# Reading a series of minibinder variants against YidP

The target is the bacterial HTH-type transcriptional regulator YidP, possibly just one domain of it: MIYKSIADRLRLRLNSADFAIGSPLPGEKKLAEEFGVARMTIRKAIDLLVDWGLVVRRHGSGTYVARKDVHHENQQSDRPGGSAAQAG

The starting design is an 83-residue minibinder: PGMTPREARRLLRDLVDELRDLATTDNDRQLDSFVADRGLAYDLFDDAIPYVSPEQARRFRRKFRRAMRRALAHARRRAAARQ

Predicted starting complex, target first:
Amino acid sequence: MIYKSIADRLRLRLNSADFAIGSPLPGEKKLAEEFGVARMTIRKAIDLLVDWGLVVRRHGSGTYVARKDVHHENQQSDRPGGSAAQAG
Amino acid sequence: PGMTPREARRLLRDLVDELRDLATTDNDRQLDSFVADRGLAYDLFDDAIPYVSPEQARRFRRKFRRAMRRALAHARRRAAARQ
């Protein structure tokens, strides 16, 4: 799944010194050109970042950094079957 | 739960427009990415289509199928030309 790989790369990039909390991400079209992928792939990658709590979407304004990963990540549980869609 | 009809129409329009852009792009990396993960296009379509009227669903399905075929055909021609 290409979009999951892109989400992981974006996550690492957001943890770099170039992005502060509250900073905007580049637009989806620009990211698609940058990564050499279809825009739908970027859209799904950003959806994962939203699900992870790392970014938020603001209608008509774009996507913004909400939180960075903690460098001391020992507590991340592995969820059994964590890929399951628990859609209500 | 779910999306509004307006959100669904916007997603479907954006999806068809993106497929049309892919059908004419010179960006081979984007085309290869699209081909490798083209199931995303079907997933996005299927997620939105239940939220539009039956008449709109027929129109969007026709547009989506045509745009998808053109994008895939363009991707195949570009890949063949590189060999």

The site centres on the target's G36–A38 loop and the following helix, which carries R39, M40, T41, R43, K44 and D47. Target M1, I2, Y3 and H59 also border it. All structures and binding outcomes here are computed predictions, with no affinity measurements behind them.

Each variant is compared with the baseline, meaning the best design so far. Residues belong to the binder unless marked as the target's.

## Helix 2 opposite the target helix

The first substitution is L40K, replacing a helix 2 leucine that rests against target Y3 and K44. With L40K, the binder is predicted to grip the target better, and this becomes the baseline. The lysine lies along target R43 and K44 and forms a salt bridge with target D47. The binder shifts, so D37 and the S33 backbone gain hydrogen bonds to target T41, while E18 loses one to the target R39 backbone. The added polar contacts plausibly explain the gain.

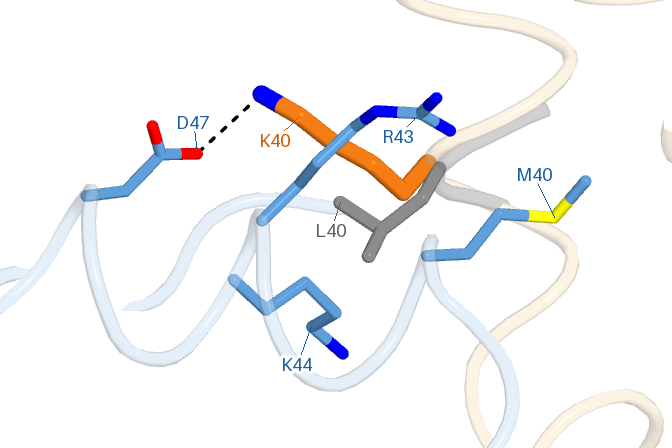
L40K near target M40, R43, K44 and D47, with the old side chain in gray, the new one in orange and target residues in blue. Here and below, any dashes link polar atoms that lie close in one sampled model; the text counts only contacts that most of the models share.

## Around the target loop and M40

Next come E18V, R29S and G39Y. On helix 1, E18 touches target R39 and M40, hydrogen-bonds to the latter's backbone and pairs with target R43. R29 bonds to the target F35 backbone, while G39 has no consistent partner. Grafting all three onto the baseline greatly loosens its predicted grip, and no reliable bound arrangement emerges. Valine cannot make the glutamate's polar contacts, though the other substitutions may also contribute.

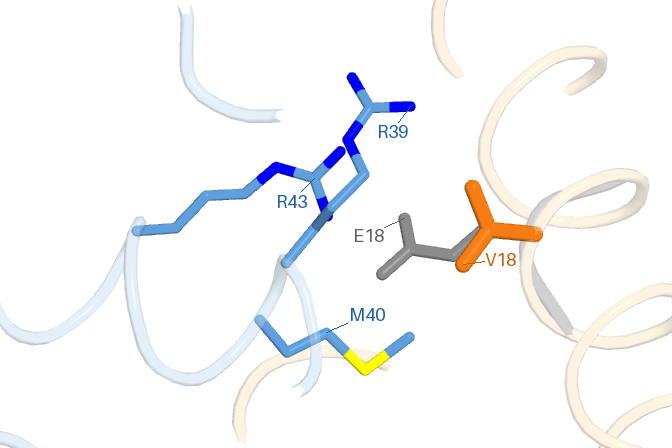
E18V, overlaid on the baseline pose, beside target R39, M40 and R43.

Q30K changes a helix 2 glutamine lying against target V37 and A38. In this model, it appears to leave the binder far worse at binding, with no settled placement. An added positive charge near a basic site could be unfavorable in this background, but the contacts do not explain so large a drop.

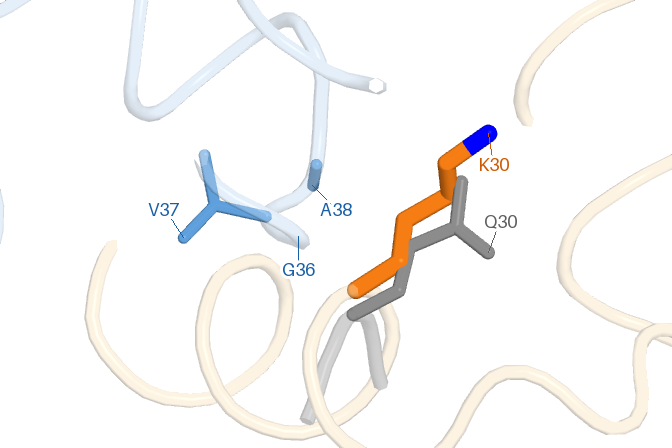
Q30K, overlaid on the baseline pose, beside target G36, V37 and A38.

F34E and A41I alter two helix 2 residues that both touch target M40. This variant probably binds much less strongly, according to the prediction, which cannot dock it convincingly. Glutamate puts a charge beside a greasy methionine, and isoleucine may crowd a space that suits alanine. Either could be responsible.

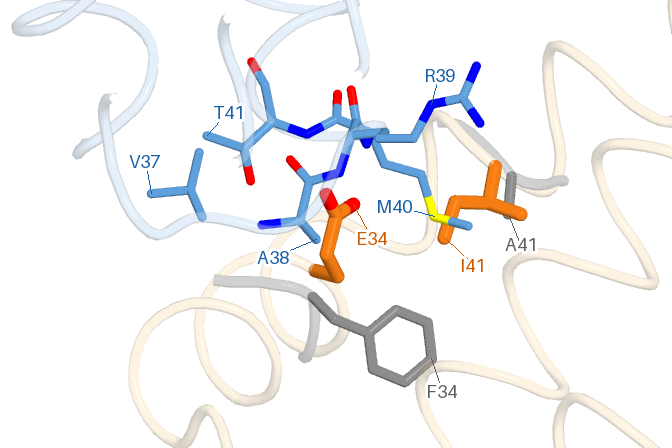
F34E and A41I on the baseline pose, with target V37, A38, R39, M40 and T41.

## The helix 1 edge

E7R reverses the charge of a residue that only grazes target H59. Following E7R, the target is expected to be bound far worse than by the baseline, and the complex becomes uncertain. That marginal contact does not explain the result, although a more positive binder may suit this basic surface poorly.

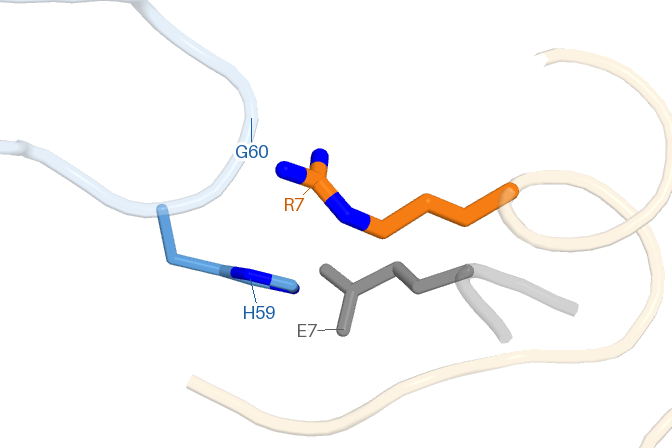
E7R with target H59 and G60.

## The middle of helix 2 and neighbouring helix 1

S33L replaces a serine that touches target V37, hydrogen-bonds to the target A38 backbone and uses its own backbone to bond to target T41. Its predicted affinity is greatly diminished versus the baseline, with no dependable pose. Leucine lacks the hydroxyl and is probably too bulky so close to the loop.

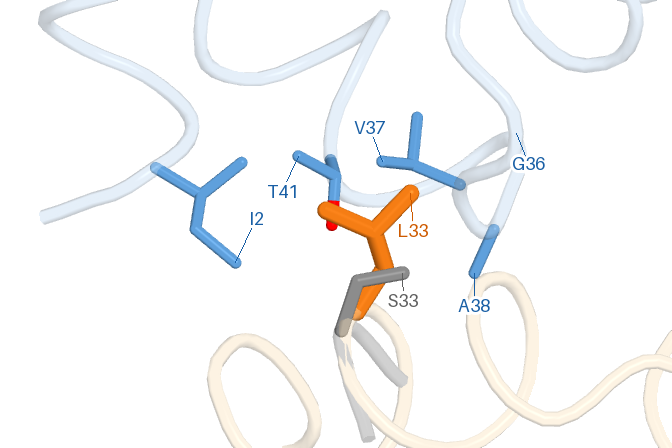
S33L on the baseline pose, with target I2, G36, V37, A38 and T41.

D37F replaces an aspartate that sits against target T41 and K44, hydrogen-bonding to the first and forming a salt bridge with the second. With D37F, the modelled grip is far worse, and the binder finds no clear seat. A phenyl ring can make neither polar interaction, which is the likely cost.

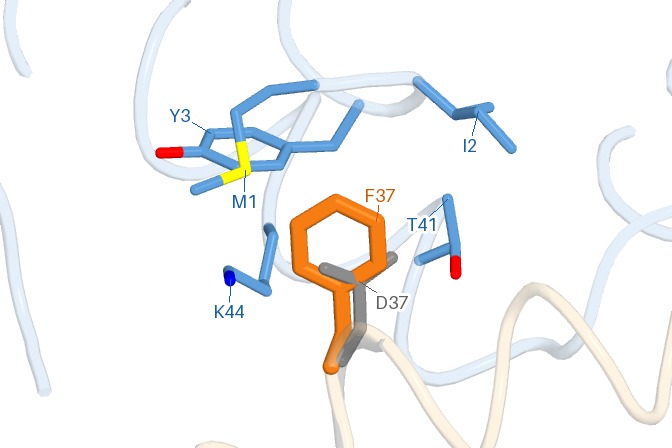
D37F on the baseline pose, with target M1, I2, Y3, T41 and K44.

Another variant combines E7Y, D37Q and L44Y. E7 brushes target H59, D37 holds target T41 and K44, and L44 leans on target R43. Grafting these onto the baseline sharply loosens its computed grip and leaves its position unresolved. Glutamine can still hydrogen-bond but is longer and uncharged, which may matter. Its effect cannot be separated from those of the two tyrosines.

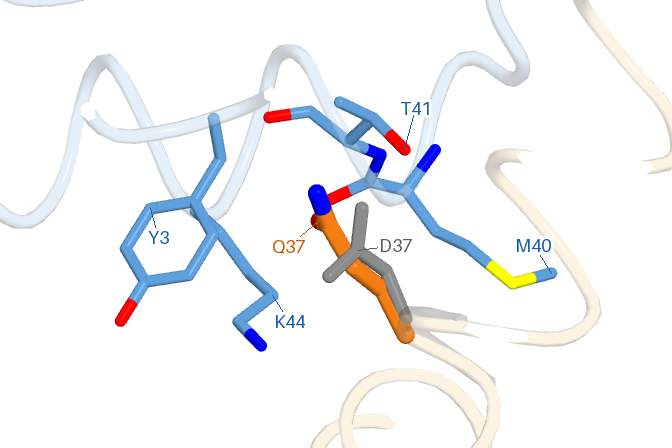
D37Q on the baseline pose, with target Y3, M40, T41 and K44.

L15I, E18D and G39P come together. L15 lightly contacts target M40, E18 engages target R39, M40 and R43, and G39 has no regular contact. In this model, the trio appears to leave the binder far worse at binding, without a trustworthy pose. Proline inside helix 2 is a reasonable suspect because it interrupts backbone hydrogen bonding, but it is not tested alone.

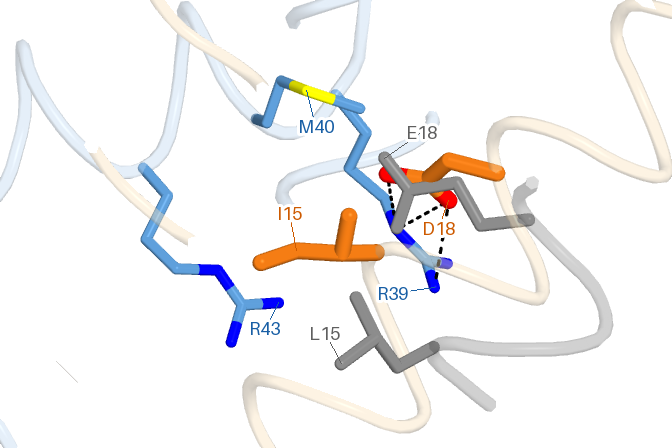
E18D and L15I with target R39, M40 and R43.

D37L and K40Y change the aspartate that holds target T41 and K44 and the lysine that pairs with target D47. The variant probably binds much less strongly, as modelled, and no well-defined complex forms. Neither new side chain is charged, so losing both salt bridges is a plausible cause.

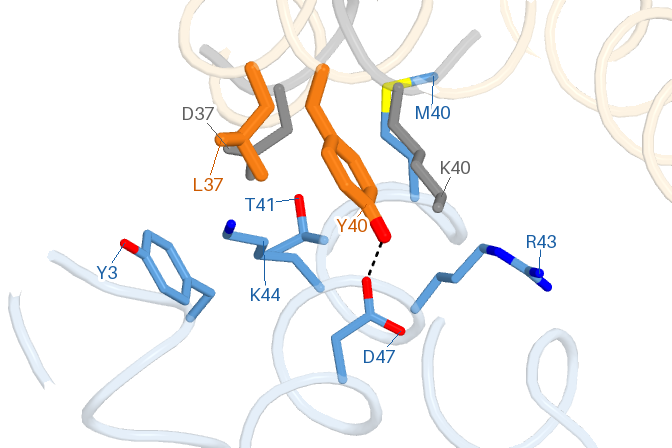
K40Y and D37L with target Y3, M40, T41, R43, K44 and D47.

D37I, R38E and K40T alter those same salt-bridging residues plus an arginine that skims target M40. Following these substitutions, the target is predicted to be bound far worse than by the baseline, with the docking left in doubt. Besides removing the charge pairs, isoleucine and threonine branch at the beta carbon, which may weaken helix 2.

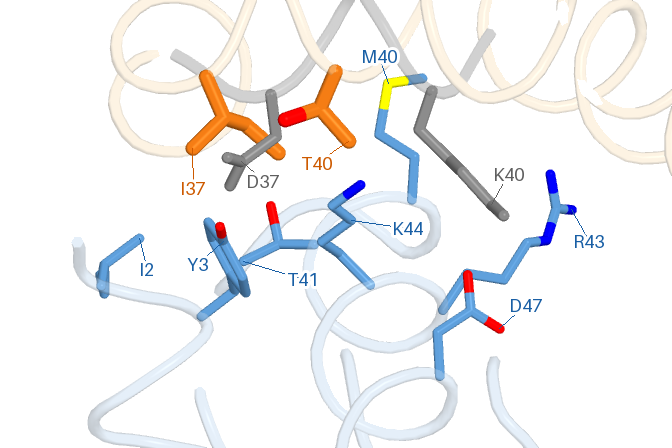
D37I and K40T with target I2, Y3, M40, T41, R43, K44 and D47.

E18D is next paired with K40V. E18 contacts target R39, M40 and R43, while K40 contacts target R43, K44 and D47. Predicted affinity is improved over the baseline, so both substitutions carry forward. D18 keeps only the salt bridge to target R43, and V40 nestles among target Y3, M40 and K44.

The binder shifts again. L15 settles onto target M40, L22 meets target A38, and Q30 bonds to the target V37 backbone. S33 and D37 let go of target T41, and D37 now bonds to the backbone of target I2 and Y3. Better hydrophobic packing may outweigh the lost polar contacts, though neither substitution can take sole credit.

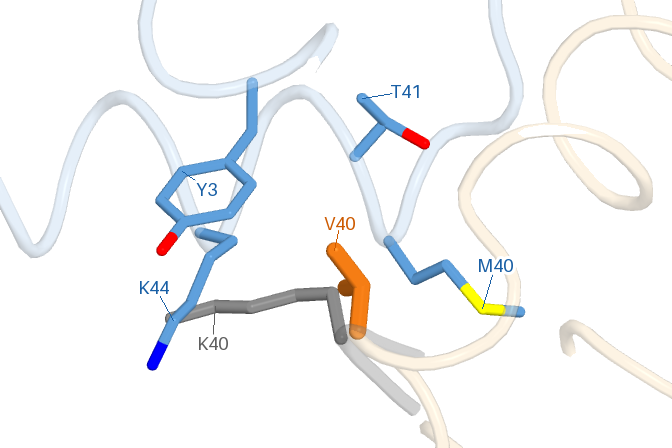
K40V, with the old binder overlaid on the new pose, beside target Y3, M40, T41 and K44.

## The target's exposed backbone and N-terminus

D18Q and R29G replace the aspartate paired with target R43 and an arginine resting on target G36. With these, the binder is predicted to grip worse, so the baseline stays. Q18 reaches target R39 and M40 and bonds to the latter's backbone, while G29 hardly meets the loop. D14 and D43 gain salt bridges to target R39 and K44 respectively, but the L22 contact and Q30 hydrogen bond disappear. Those losses, along with the missing charge at position 18, may outweigh the gains.

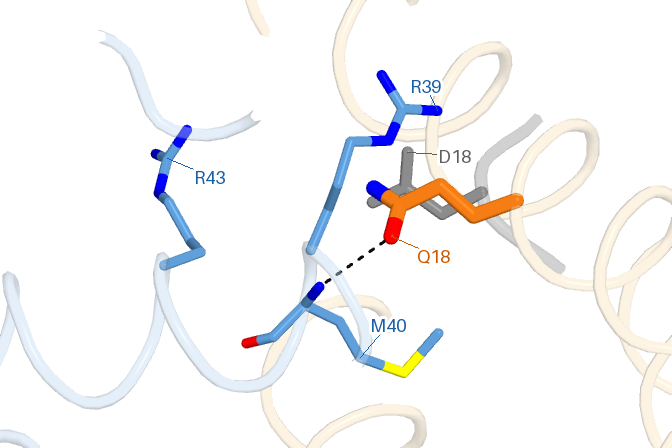
D18Q with target R39, M40 and R43.

F34W, D37Y and V40L each enlarge a side chain. F34 touches target M40, D37 bonds to the backbone of target I2 and Y3, and V40 sits among target Y3, M40 and K44. Grafting them onto the baseline greatly loosens its predicted grip, leaving no credible placement. Leucine at 40 is accommodated in the starting design, so suspicion falls more on the new aromatics or the combined bulk.

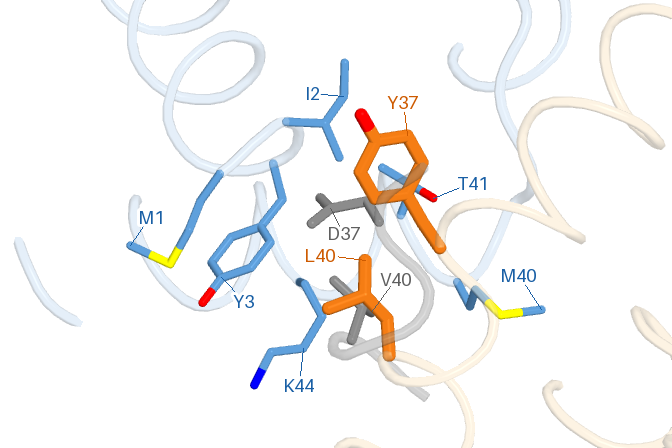
V40L and D37Y with target M1, I2, Y3, M40, T41 and K44.

Next are D18E, Q30K and A73E. D18 pairs with target R43, Q30 touches target V37 and bonds to its backbone, and A73 on helix 3 has no lasting target contact. In this model, the set appears to leave the binder better at binding, and it becomes the baseline. E18 lies across target A38, R39 and M40, hydrogen-bonding to the backbone of the last two. K30 rests on target V37 and A38, and E73 stays out of contact. D37 gains target M1 and D43 pairs with target K44, while L22, R29 and S33 lose packing against the loop.

Glutamate's extra reach may let it cap the start of the target helix, where backbone NH groups are exposed, but no substitution is isolated here. Q30K fares very badly alone on an earlier baseline, so its effect seems to depend on context.

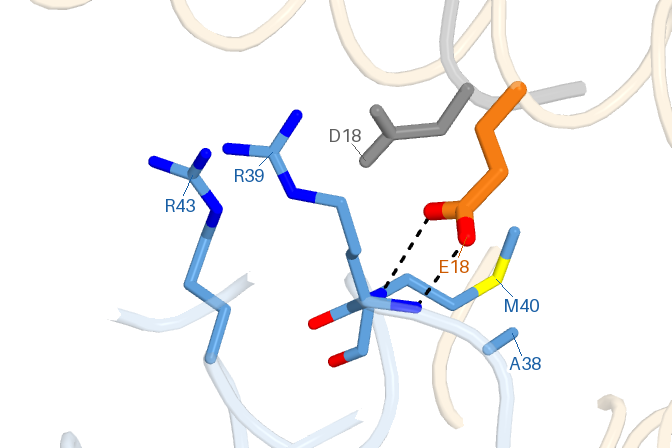
D18E with target A38, R39, M40 and R43.

K30W and S33W replace the lysine against target V37 and A38 and a serine in faint contact with target I2 and the loop. This variant probably binds much less strongly, since the prediction falls steeply and gives no firm pose. There may simply be too little room for two indole rings.

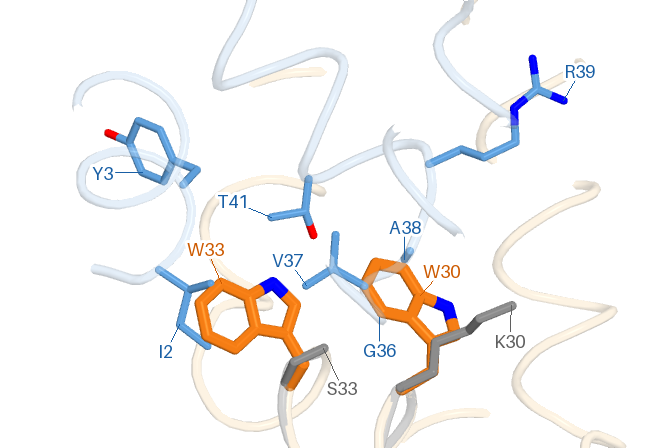
K30W and S33W on the baseline pose, with target I2, Y3, G36, V37, A38, R39 and T41.

D37H replaces an aspartate that touches target M1 and I2 and hydrogen-bonds to the backbone of target I2 and Y3. Following D37H, the target is expected to be bound far worse than by the baseline, with no assured binding geometry. A compact carboxylate likely accepts those backbone hydrogen bonds better than a larger, mostly neutral ring.

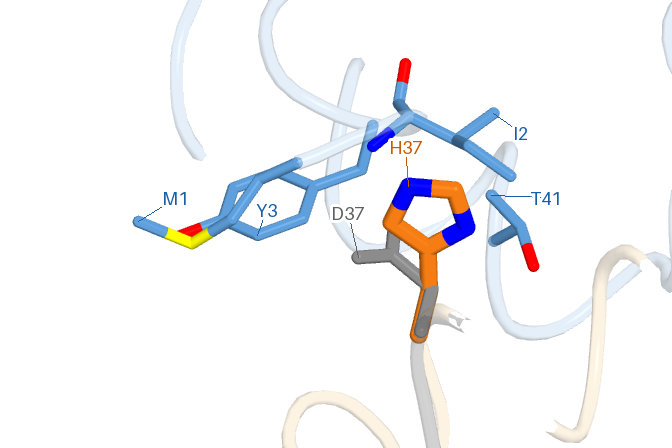
D37H on the baseline pose, with target M1, I2, Y3 and T41.

## The whole interface

The best design is the D18E, Q30K, A73E variant: PGMTPREARRLLRDLVDELRDLATTDNDRKLDSFVADRGVAYDLFDDAIPYVSPEQARRFRRKFRRAMRRALEHARRRAAARQ

Position 18 is back to glutamate, so the net changes are Q30K, L40V and A73E. This design is predicted to bind far better than the start, and its interface is modelled with confidence.

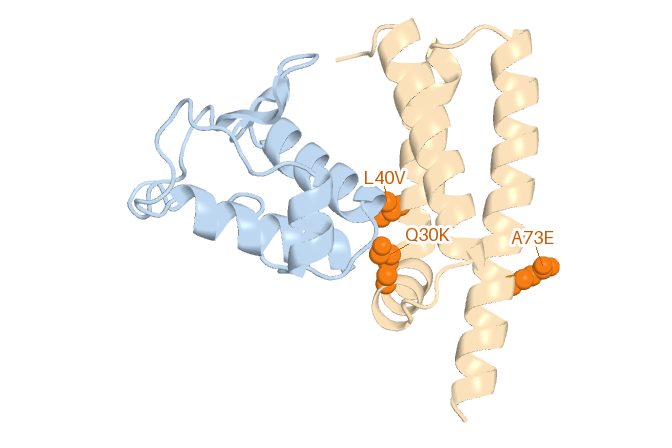
The final complex, with the target in pale blue, the binder in pale orange and side chains that differ from the start as orange spheres.

The predictions favor a hydrophobic cradle around target M40, built from binder L15, L19, F34, V40 and L44, with L11 against target R43. Position 40 can also use lysine to reach target D47, but the best design has compact valine. At position 30, either glutamine or lysine can lie along the loop, depending on the background.

They also favor acidic side chains around that core: E18 at the backbone of target R39 and M40, D37 at the backbone of target I2 and Y3, and D43 opposite target K44. Every variant that replaces D37 fares far worse. Binder D47 sits near target D47, a possible repulsion that remains untested.

The predictions argue against bulk at 33, replacing the aspartate at 37 and reversing the charge at 7. Less certainly, because these come in combinations, they disfavor a neutral residue at 18, a charge at 34 and proline within helix 2.